# An antibody Fv against a TrmB N-terminal domain

An arginine on a target loop is the landmark of this site, with side chains from both antibody chains gathered around it. The target is the N-terminal domain-containing TrmB transcription regulator of a Candidatus Pacearchaeota archaeon, possibly just one domain of that protein.

Target sequence: MAIKMEVVNQMEDEKVFEIVKSSGNTGRTITEIVSMSRLPRSVVRILLARLEGAEKVGFRKIGMAKIYSAEVQ

Starting Fv: VH: EVQLVQSGAEVKKPGESLRISCKGSGYIDDDDRIEWVRQMPGKGLEWMGDILLPESITTYSPSFQGHVTISADKSISTAYLQWSSLKASDTAMYYCARGNPSTINAFEYWGQGTLVTVSS VL: DIVMTQTPLSLPVTPGEPASISCKSSQSHRELILLFRDITWYLQKPGQSPQLLIYWYSLRFSGVPDRFSGSGSGTDFTLKISRVEAEDVGVYYCQNEGVGVLTFGQGTKLEIK

The predicted pose of the binder on its target:
């Protein structure tokens, strides 16, 4: 069962941001973020999209994989 | 609809190996995680670790790292907890649990428990 | 690692009266995730597997009576029962879902006196 969007809308993205930031220049895959955050993958995707829109994280591609890292303010 | 059924009670001697199982029913998604929790007689709950499927990524509590092995067989929806050499202090009830995205992966589903008794 | 401290450890209550259980983290999560509200509450009734009560610090699981409520912030979280009933007896556990590693509190045994 998917989590309801009204709950996701109230969730802070800080846990995901701090997990990404802790990787420094190495970055994190979405699977690593899911593993470390213990959040549902669907929620992690939403929170990463928010962080991308706020320009707090970005990603680089290696093949089809996205590697997320924190953006410099 | 999700159910977790654990293998039956075990009586073992110190030094013996053991593998117990937790079989899930219901759907499996790409963030399915099976948790293991120990409860020693008369004591509280202790998280031992888990396995994240389908990638089979294991995470262990520092207290259990190196003392147990967590694994899974995705083809039969079964997770395992394994000891290579049991100690008397391993006598406990062992629960498996499973999260649900709708409850933000809180342990919504619990197995019935497997009692493991290790005595000389 | 985070130590989750519950108080009280034993909670005898007269039926119909309120009960309150505290769950506190032993250390600051400033470097990681202390600002996150990933506290979960479970009840283990005598002879049963644990059952989910509250997730995400304050959200009641389906079927949990509204006399149960969760609250808190930072390192301090509380489970309240507005009027205790006989069916509420058992051991209550809080759980923190830090960065990949979970910790249960020691448990609070609620009994009818």
């Amino acid at each position: 069962m998917a989590i309801k969007m009204e709950v996701v809308n109230q969730m802070e993205d800080e846990k995901v941001f701090e997990i990404v930031k802790s990787s420094g220049n190495t970055g994190r895959t979405i699977t690593e973020i899911v593993s470390m955050s213990r959040l549902p993958r669907s929620v992690v995707r939403i929170l990463l999209a928010r962080l991308e829109g706020a320009e707090k994280v970005g990603f680089r591609k290696i093949g089809m994989a996205k590697i997320y890292s924190a953006e410099v303010q | 609809e999700v159910q977790l059924v654990q293998s039956g009670a075990e009586v073992k001697k110190p030094g013996e190996s053991l593998r117990i199982s937790c079989k899930g029913s219901g759907y499996i998604d790409d963030d399915d995680r099976i948790e293991w929790v120990r409860q020693m007689p008369g004591k509280g709950l202790e998280w031992m670790g888990d396995i994240l499927l389908p990638e089979s990524i294991t995470t262990y509590s520092p207290s259990f790292q190196g003392h147990v092995t967590i694994s899974a067989d995705k083809s039969i929806s079964t997770a395992y907890l394994q000891w290579s050499s049991l100690k008397a202090s391993d006598t406990a009830m062992y629960y498996c649990a499973r999260g649900n995205p709708s409850t933000i992966n809180a342990f919504e589903y619990w197995g019935q428990g497997t009692l493991v008794t290790v005595s000389s | 690692d985070i130590v989750m401290t519950q108080t009280p450890l034993s909670l005898p209550v007269t039926p119909g009266e309120p009960a309150s259980i505290s769950c506190k983290s032993s250390q600051s999560h400033r470097e990681l995730i202390l600002l996150f509200r990933d506290i979960t509450w479970y009840l283990q009734k005598p002879g049963q597997s644990p059952q989910l009560l509250i997730y995400w610090y304050s959200l009641r699981f389906s079927g949990v009576p509204d006399r149960f409520s969760g609250s808190g912030s930072g390192t301090d979280f509380t489970l309240k029962i507005s009027r205790v009933e006989a069916e509420d007896v058992g051991v209550y556990y809080c759980q923190n879902e830090g960065v990949g590693v979970l910790t249960f509190g020691q448990g609070t045994k609620l009994e009818i006196k």

Numbering runs sequentially along each chain. Every structure and every effect on binding described here comes from computation, not experiment.

The arginine is target R38. It forms salt bridges with heavy E35 and D50, and touches heavy R33 and light E97 and L102. On one side, the heavy chain covers target T31, S35, P40 and R41. On the other, the light chain meets target M11, E12, E14 and K15.

## CDR-H3 and the rim

Round 1 combines heavy S102N + I104R with light L35N, and ranks far worse than the start. No reliable complex emerges, so only the old contacts can guide us. Heavy S102 makes a backbone hydrogen bond with target M1, heavy I104 rests against target I3 and M11, and light L35 lies against target E14. Putting a charge on that greasy I3/M11 patch is a plausible cost, but the substitutions cannot be separated.

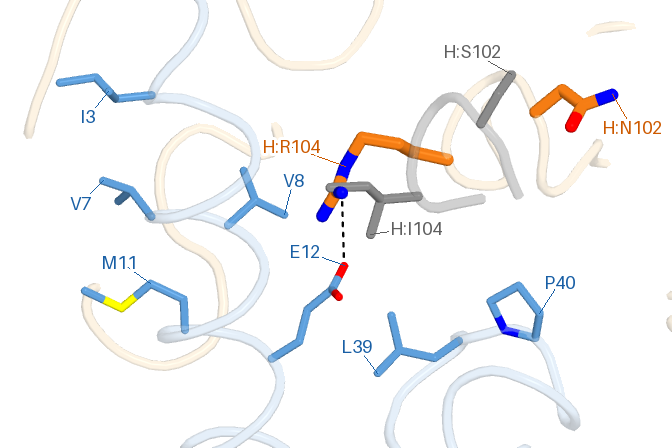
Heavy I104R and S102N near target I3, M11 and P40, with old side chains gray, new ones orange and target residues blue. Only one of the repeated predictions is pictured each time, with dashes for its possible hydrogen bonds; the description keeps to bonds found in a majority of the models.

In round 2, heavy D30E with light L59N + E97L leaves predicted affinity about the same. Heavy D30 only grazes target R41, whereas the longer glutamate reaches a salt bridge with target R45. Light N59 largely gives up the leucine's contact with target V7, and light 97 goes from leaning on target R38 to hydrogen bonding with it through its backbone. Heavy S102 loses its bond to target M1, and heavy P101 replaces I104 against target I3. Gains and losses may cancel, and the starting design stays.

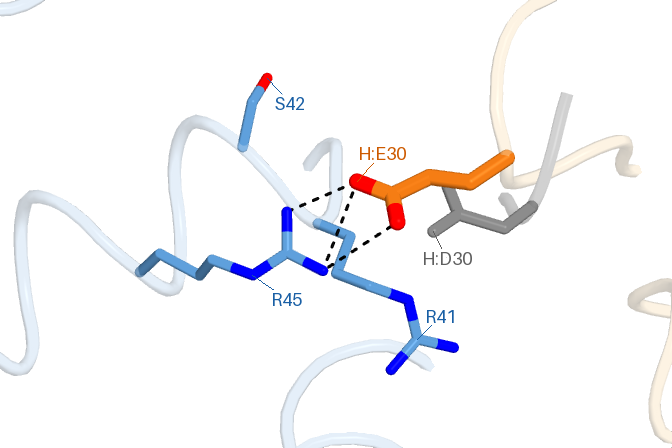
Heavy D30E beside target R41, S42 and R45.

## Around the target's arginine loop

Heavy R33Q + N105G with light F36I, in round 3, is expected to reduce affinity sharply. The model cannot place this variant with confidence. In the starting design, heavy R33 hydrogen bonds to the backbone of target V34, while heavy N105 bonds to the backbone of target R38 and touches P40. Light F36 has no persistent contact, so suspicion falls on the heavy chain.

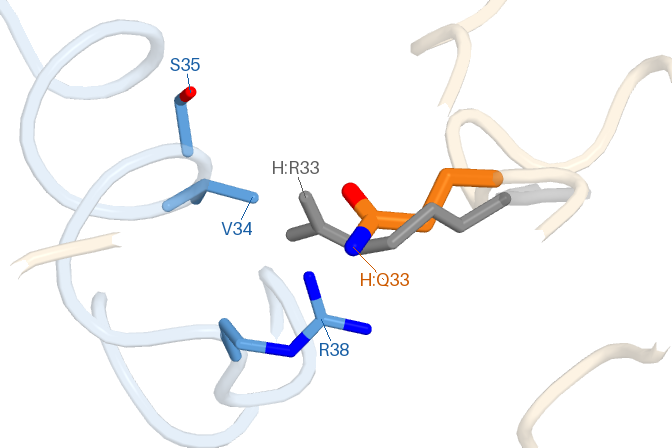
Heavy R33Q, laid onto the earlier design's pose, with target V34, S35 and R38.

Round 4 takes heavy R33Q alone, and it too ranks far worse. Again there is no dependable pose. Heavy R33 looks like a liability, being a positive charge pressed against target R38. Yet arginines can stack, and heavy E35 and D50 may offset the repulsion. Glutamine is shorter and neutral, and probably cannot reproduce both that packing and the bond to target V34.

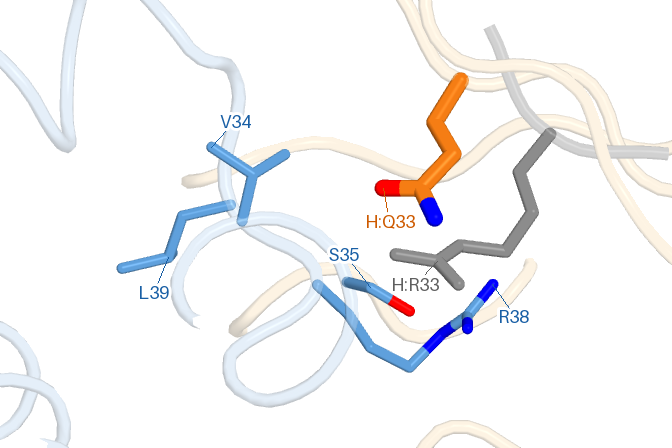
Heavy R33Q next to target V34, S35, R38 and L39.

## The CDR3 loops and the edge of CDR-H1

A large drop in predicted affinity follows heavy P101Y + N105T with light V99W in round 5. Light V99 touches target M36, and the tryptophan extends this to target E18, I19 and S22. But heavy Y101 lacks the proline's contact with target P40, and heavy T105 only brushes target R38, without the asparagine's hydrogen bond. The Fv shifts: heavy L52 leaves target S35 and heavy E55 leaves T31, while heavy T59 and I57 take over those partners. The added surface apparently does not repay the disruption.

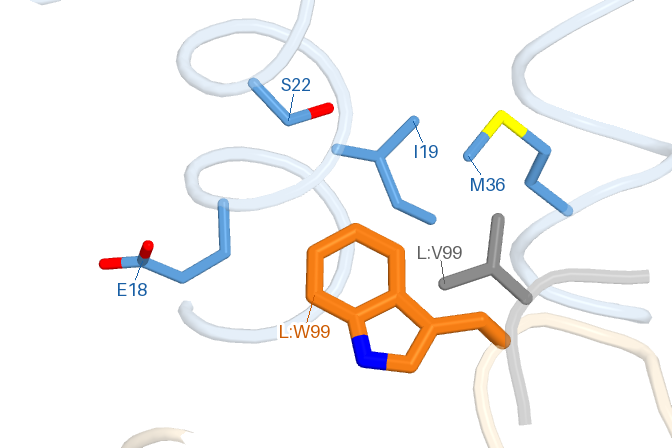
Light V99W among target E18, I19, S22 and M36.

Round 6, heavy D30T, ranks about level with the start and is not kept. The aspartate's faint contact with target R41 disappears and threonine adds none, which suggests this rim position contributes little.

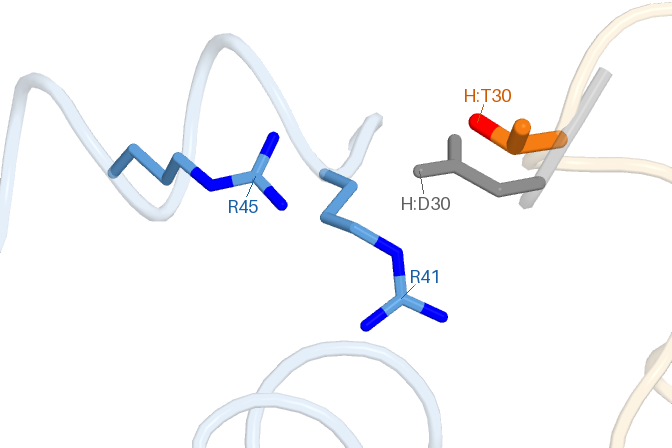
Heavy D30T near target R41 and R45.

With heavy N100G + S102E and light V99T, round 7 ranks worse. Heavy E102 finds a salt bridge with target K4, but the serine's backbone bond to target M1 goes, as does the slight touch of heavy N100 there. Light T99 still meets target M36. The pose moves, bringing heavy D31 and I104 onto target P40 and again pulling heavy L52 and E55 off target S35 and T31. That shared loss with round 5 hints that the CDR-H2 seating matters.

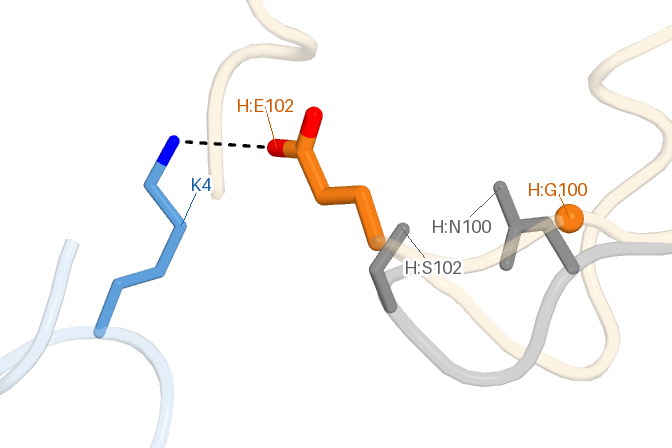
Heavy S102E and N100G with target K4, the old binder laid onto the new pose.

Round 8 makes light E97L by itself, which is expected to enhance affinity and becomes the best design so far. The glutamate lies against target R38 without forming a salt bridge, whereas the leucine's contact is a backbone hydrogen bond to target K15. Since heavy-chain acids already pair with R38, the benefit may come from removing a poorly compensated charge. The other substitutions in round 2 may have masked it.

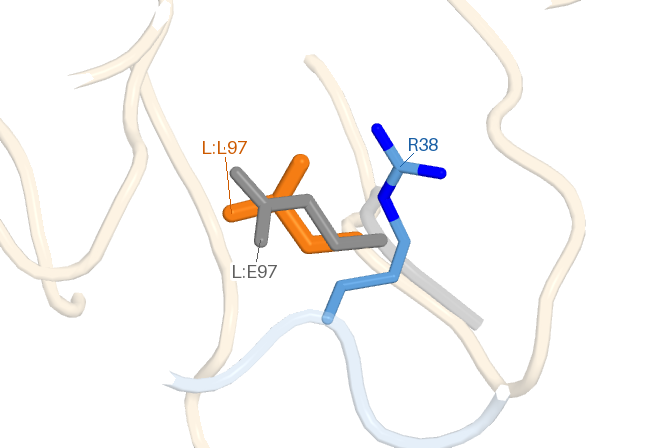
Light E97L beside target R38.

## CDR-H1 and CDR-L1

Heavy R33Q returns in round 9, now on the light E97L background, and ranks far worse. No convincing complex forms, so the light-chain gain evidently cannot replace the arginine's hold on target V34 and R38.

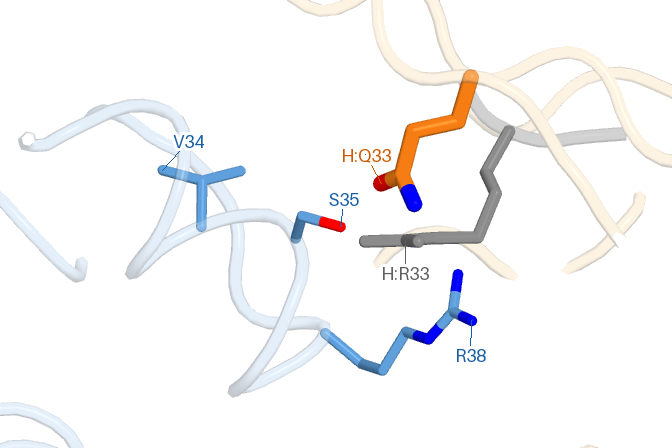
Heavy R33Q with target V34, S35 and R38.

Round 10 joins heavy R33Q to light D38Y + L59N, and predicted affinity falls steeply. Light D38 had a salt bridge to target K15 and light L59 covered target V7, but the pose is too uncertain to show what replaces them. Heavy R33Q suffices for such a fall, so we learn little about the other substitutions.

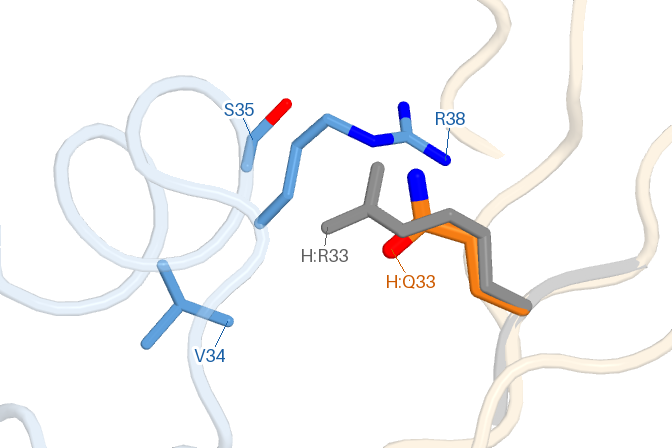
Heavy R33Q beside target V34, S35 and R38, with the variant laid onto the earlier design's pose.

Light L34S, in round 11, makes no appreciable difference to the ranking and is set aside. Neither leucine nor serine engages the target steadily. The bond from light L97 to target K15 also vanishes, so it is unlikely to be the whole explanation for round 8.

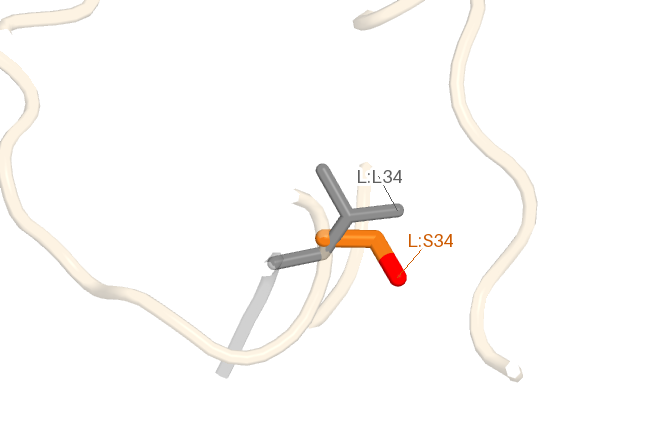
Light L34S, with no target residue close enough to draw.

Round 12 brings heavy R33Y + S102G with light L32E, and ranks far worse. The binding mode is again unresolved. Light L32 had no stable contact, while heavy S102 held target M1. Tyrosine offers bulk at heavy 33 but not the flexible, charged group that reaches target V34. This fits the glutamine results, although tyrosine is not tested alone.

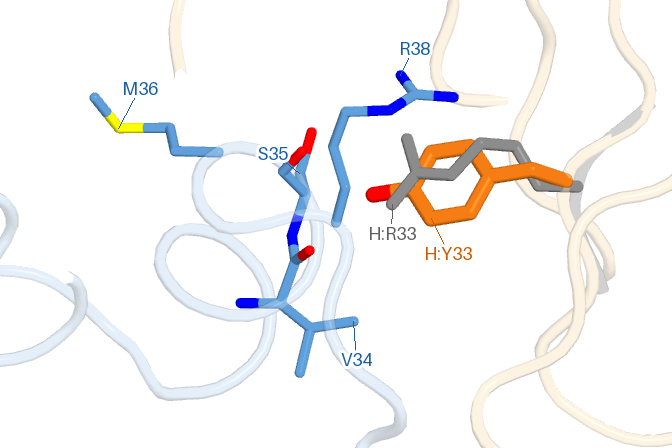
Heavy R33Y, laid onto the earlier design's pose, near target V34, S35, M36 and R38.

For light I33K in round 13, expected affinity is essentially unchanged. The lysine, like the isoleucine, finds no lasting partner on the target, and the best design so far still carries only light E97L.

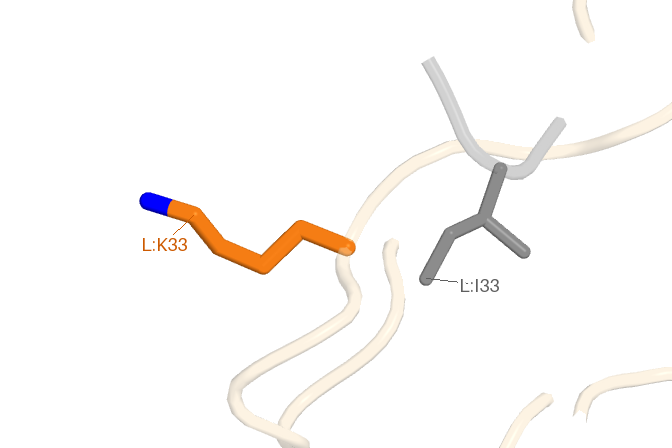
Light I33K, with the old binder laid onto the new pose and no target residue near enough to draw.

## The light chain at target R38 and K15

Round 14 tries light L102M, which ranks about the same and is not carried forward. Both side chains lie against target R38, so either flexible hydrophobe seems adequate here.

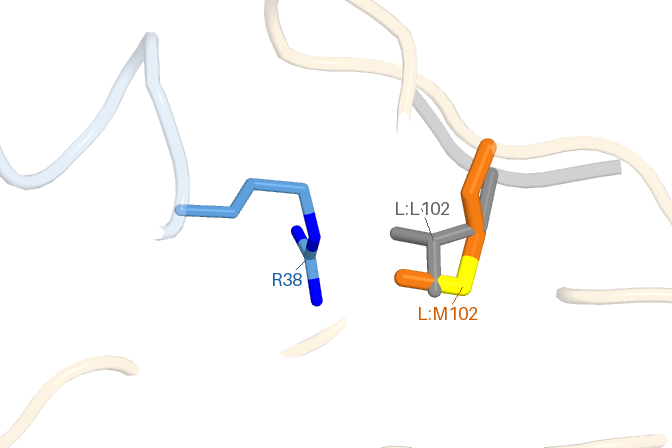
Light L102M against target R38.

In round 15, light I33K + L34S + D38Y is expected to enhance affinity and becomes the best design so far. Light Y38 trades the aspartate's salt bridge with target K15 for packing against K15 and L39. Previously idle parts of CDR-L1 now engage. Light K33 and S34 make backbone hydrogen bonds to target E14, S34 also bonds to it through its side chain and touches target E12, and light L32 settles against target E14 and K15. Meanwhile light V99 and G100 lose target M36.

Light I33K and L34S each did little alone, so the tyrosine may reseat the loop and let them work. Light D38Y is never isolated, however, and the credit belongs to the combination.

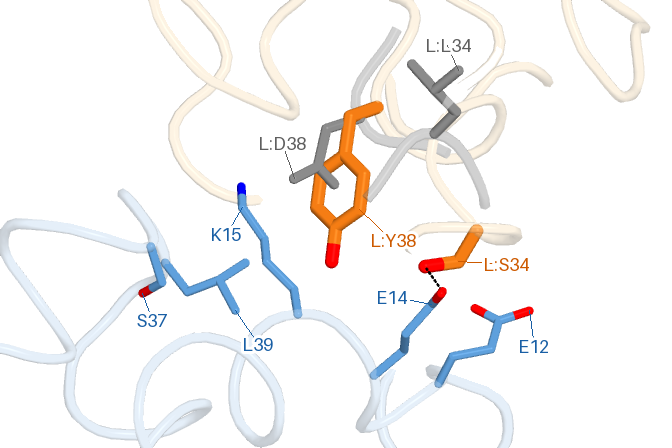
Light D38Y and L34S with target E12, E14, K15, S37 and L39.

## What the site asks of a binder

The best design overall carries light I33K + L34S + D38Y + E97L on an unchanged heavy chain. It ranks far better than the start, with a confidently modelled interface.

Final Fv: VH: EVQLVQSGAEVKKPGESLRISCKGSGYIDDDDRIEWVRQMPGKGLEWMGDILLPESITTYSPSFQGHVTISADKSISTAYLQWSSLKASDTAMYYCARGNPSTINAFEYWGQGTLVTVSS VL: DIVMTQTPLSLPVTPGEPASISCKSSQSHRELKSLFRYITWYLQKPGQSPQLLIYWYSLRFSGVPDRFSGSGSGTDFTLKISRVEAEDVGVYYCQNLGVGVLTFGQGTKLEIK

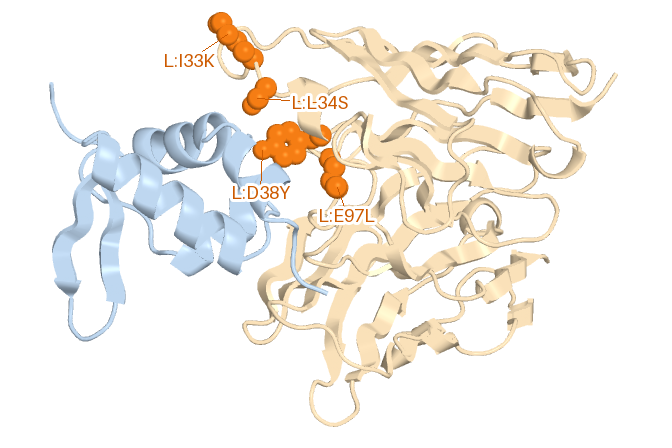
The whole final complex, target pale blue and binder pale orange, with side chains that differ from the start as orange spheres.

The predictions favor enclosing target R38 with acids at heavy 35 and 50, a hydrophobe at light 102 and, above all, arginine at heavy 33, which bonds to the backbone of target V34 and S35. At light 97 they prefer leucine to glutamate.

The final model also pairs heavy D31 and E55 with target R41, and light R37 with target E12. Nonpolar heavy I104 and light W56 cover target I3 and M11. Heavy P101, S102 and N105 fit against target P40, M1 and the R38 backbone, and seem worth keeping, though they were changed only in combinations. Along target E12, E14, K15 and L39, the favored CDR-L1 combines lysine at light 33, a small hydrogen-bonding serine at 34 and an aromatic ring at 38.

The predictions argue against replacing heavy R33 merely because it sits beside a like charge, and against accepting extra bulk or a peripheral salt bridge when CDR-H2 slips from its place on target T31 and S35.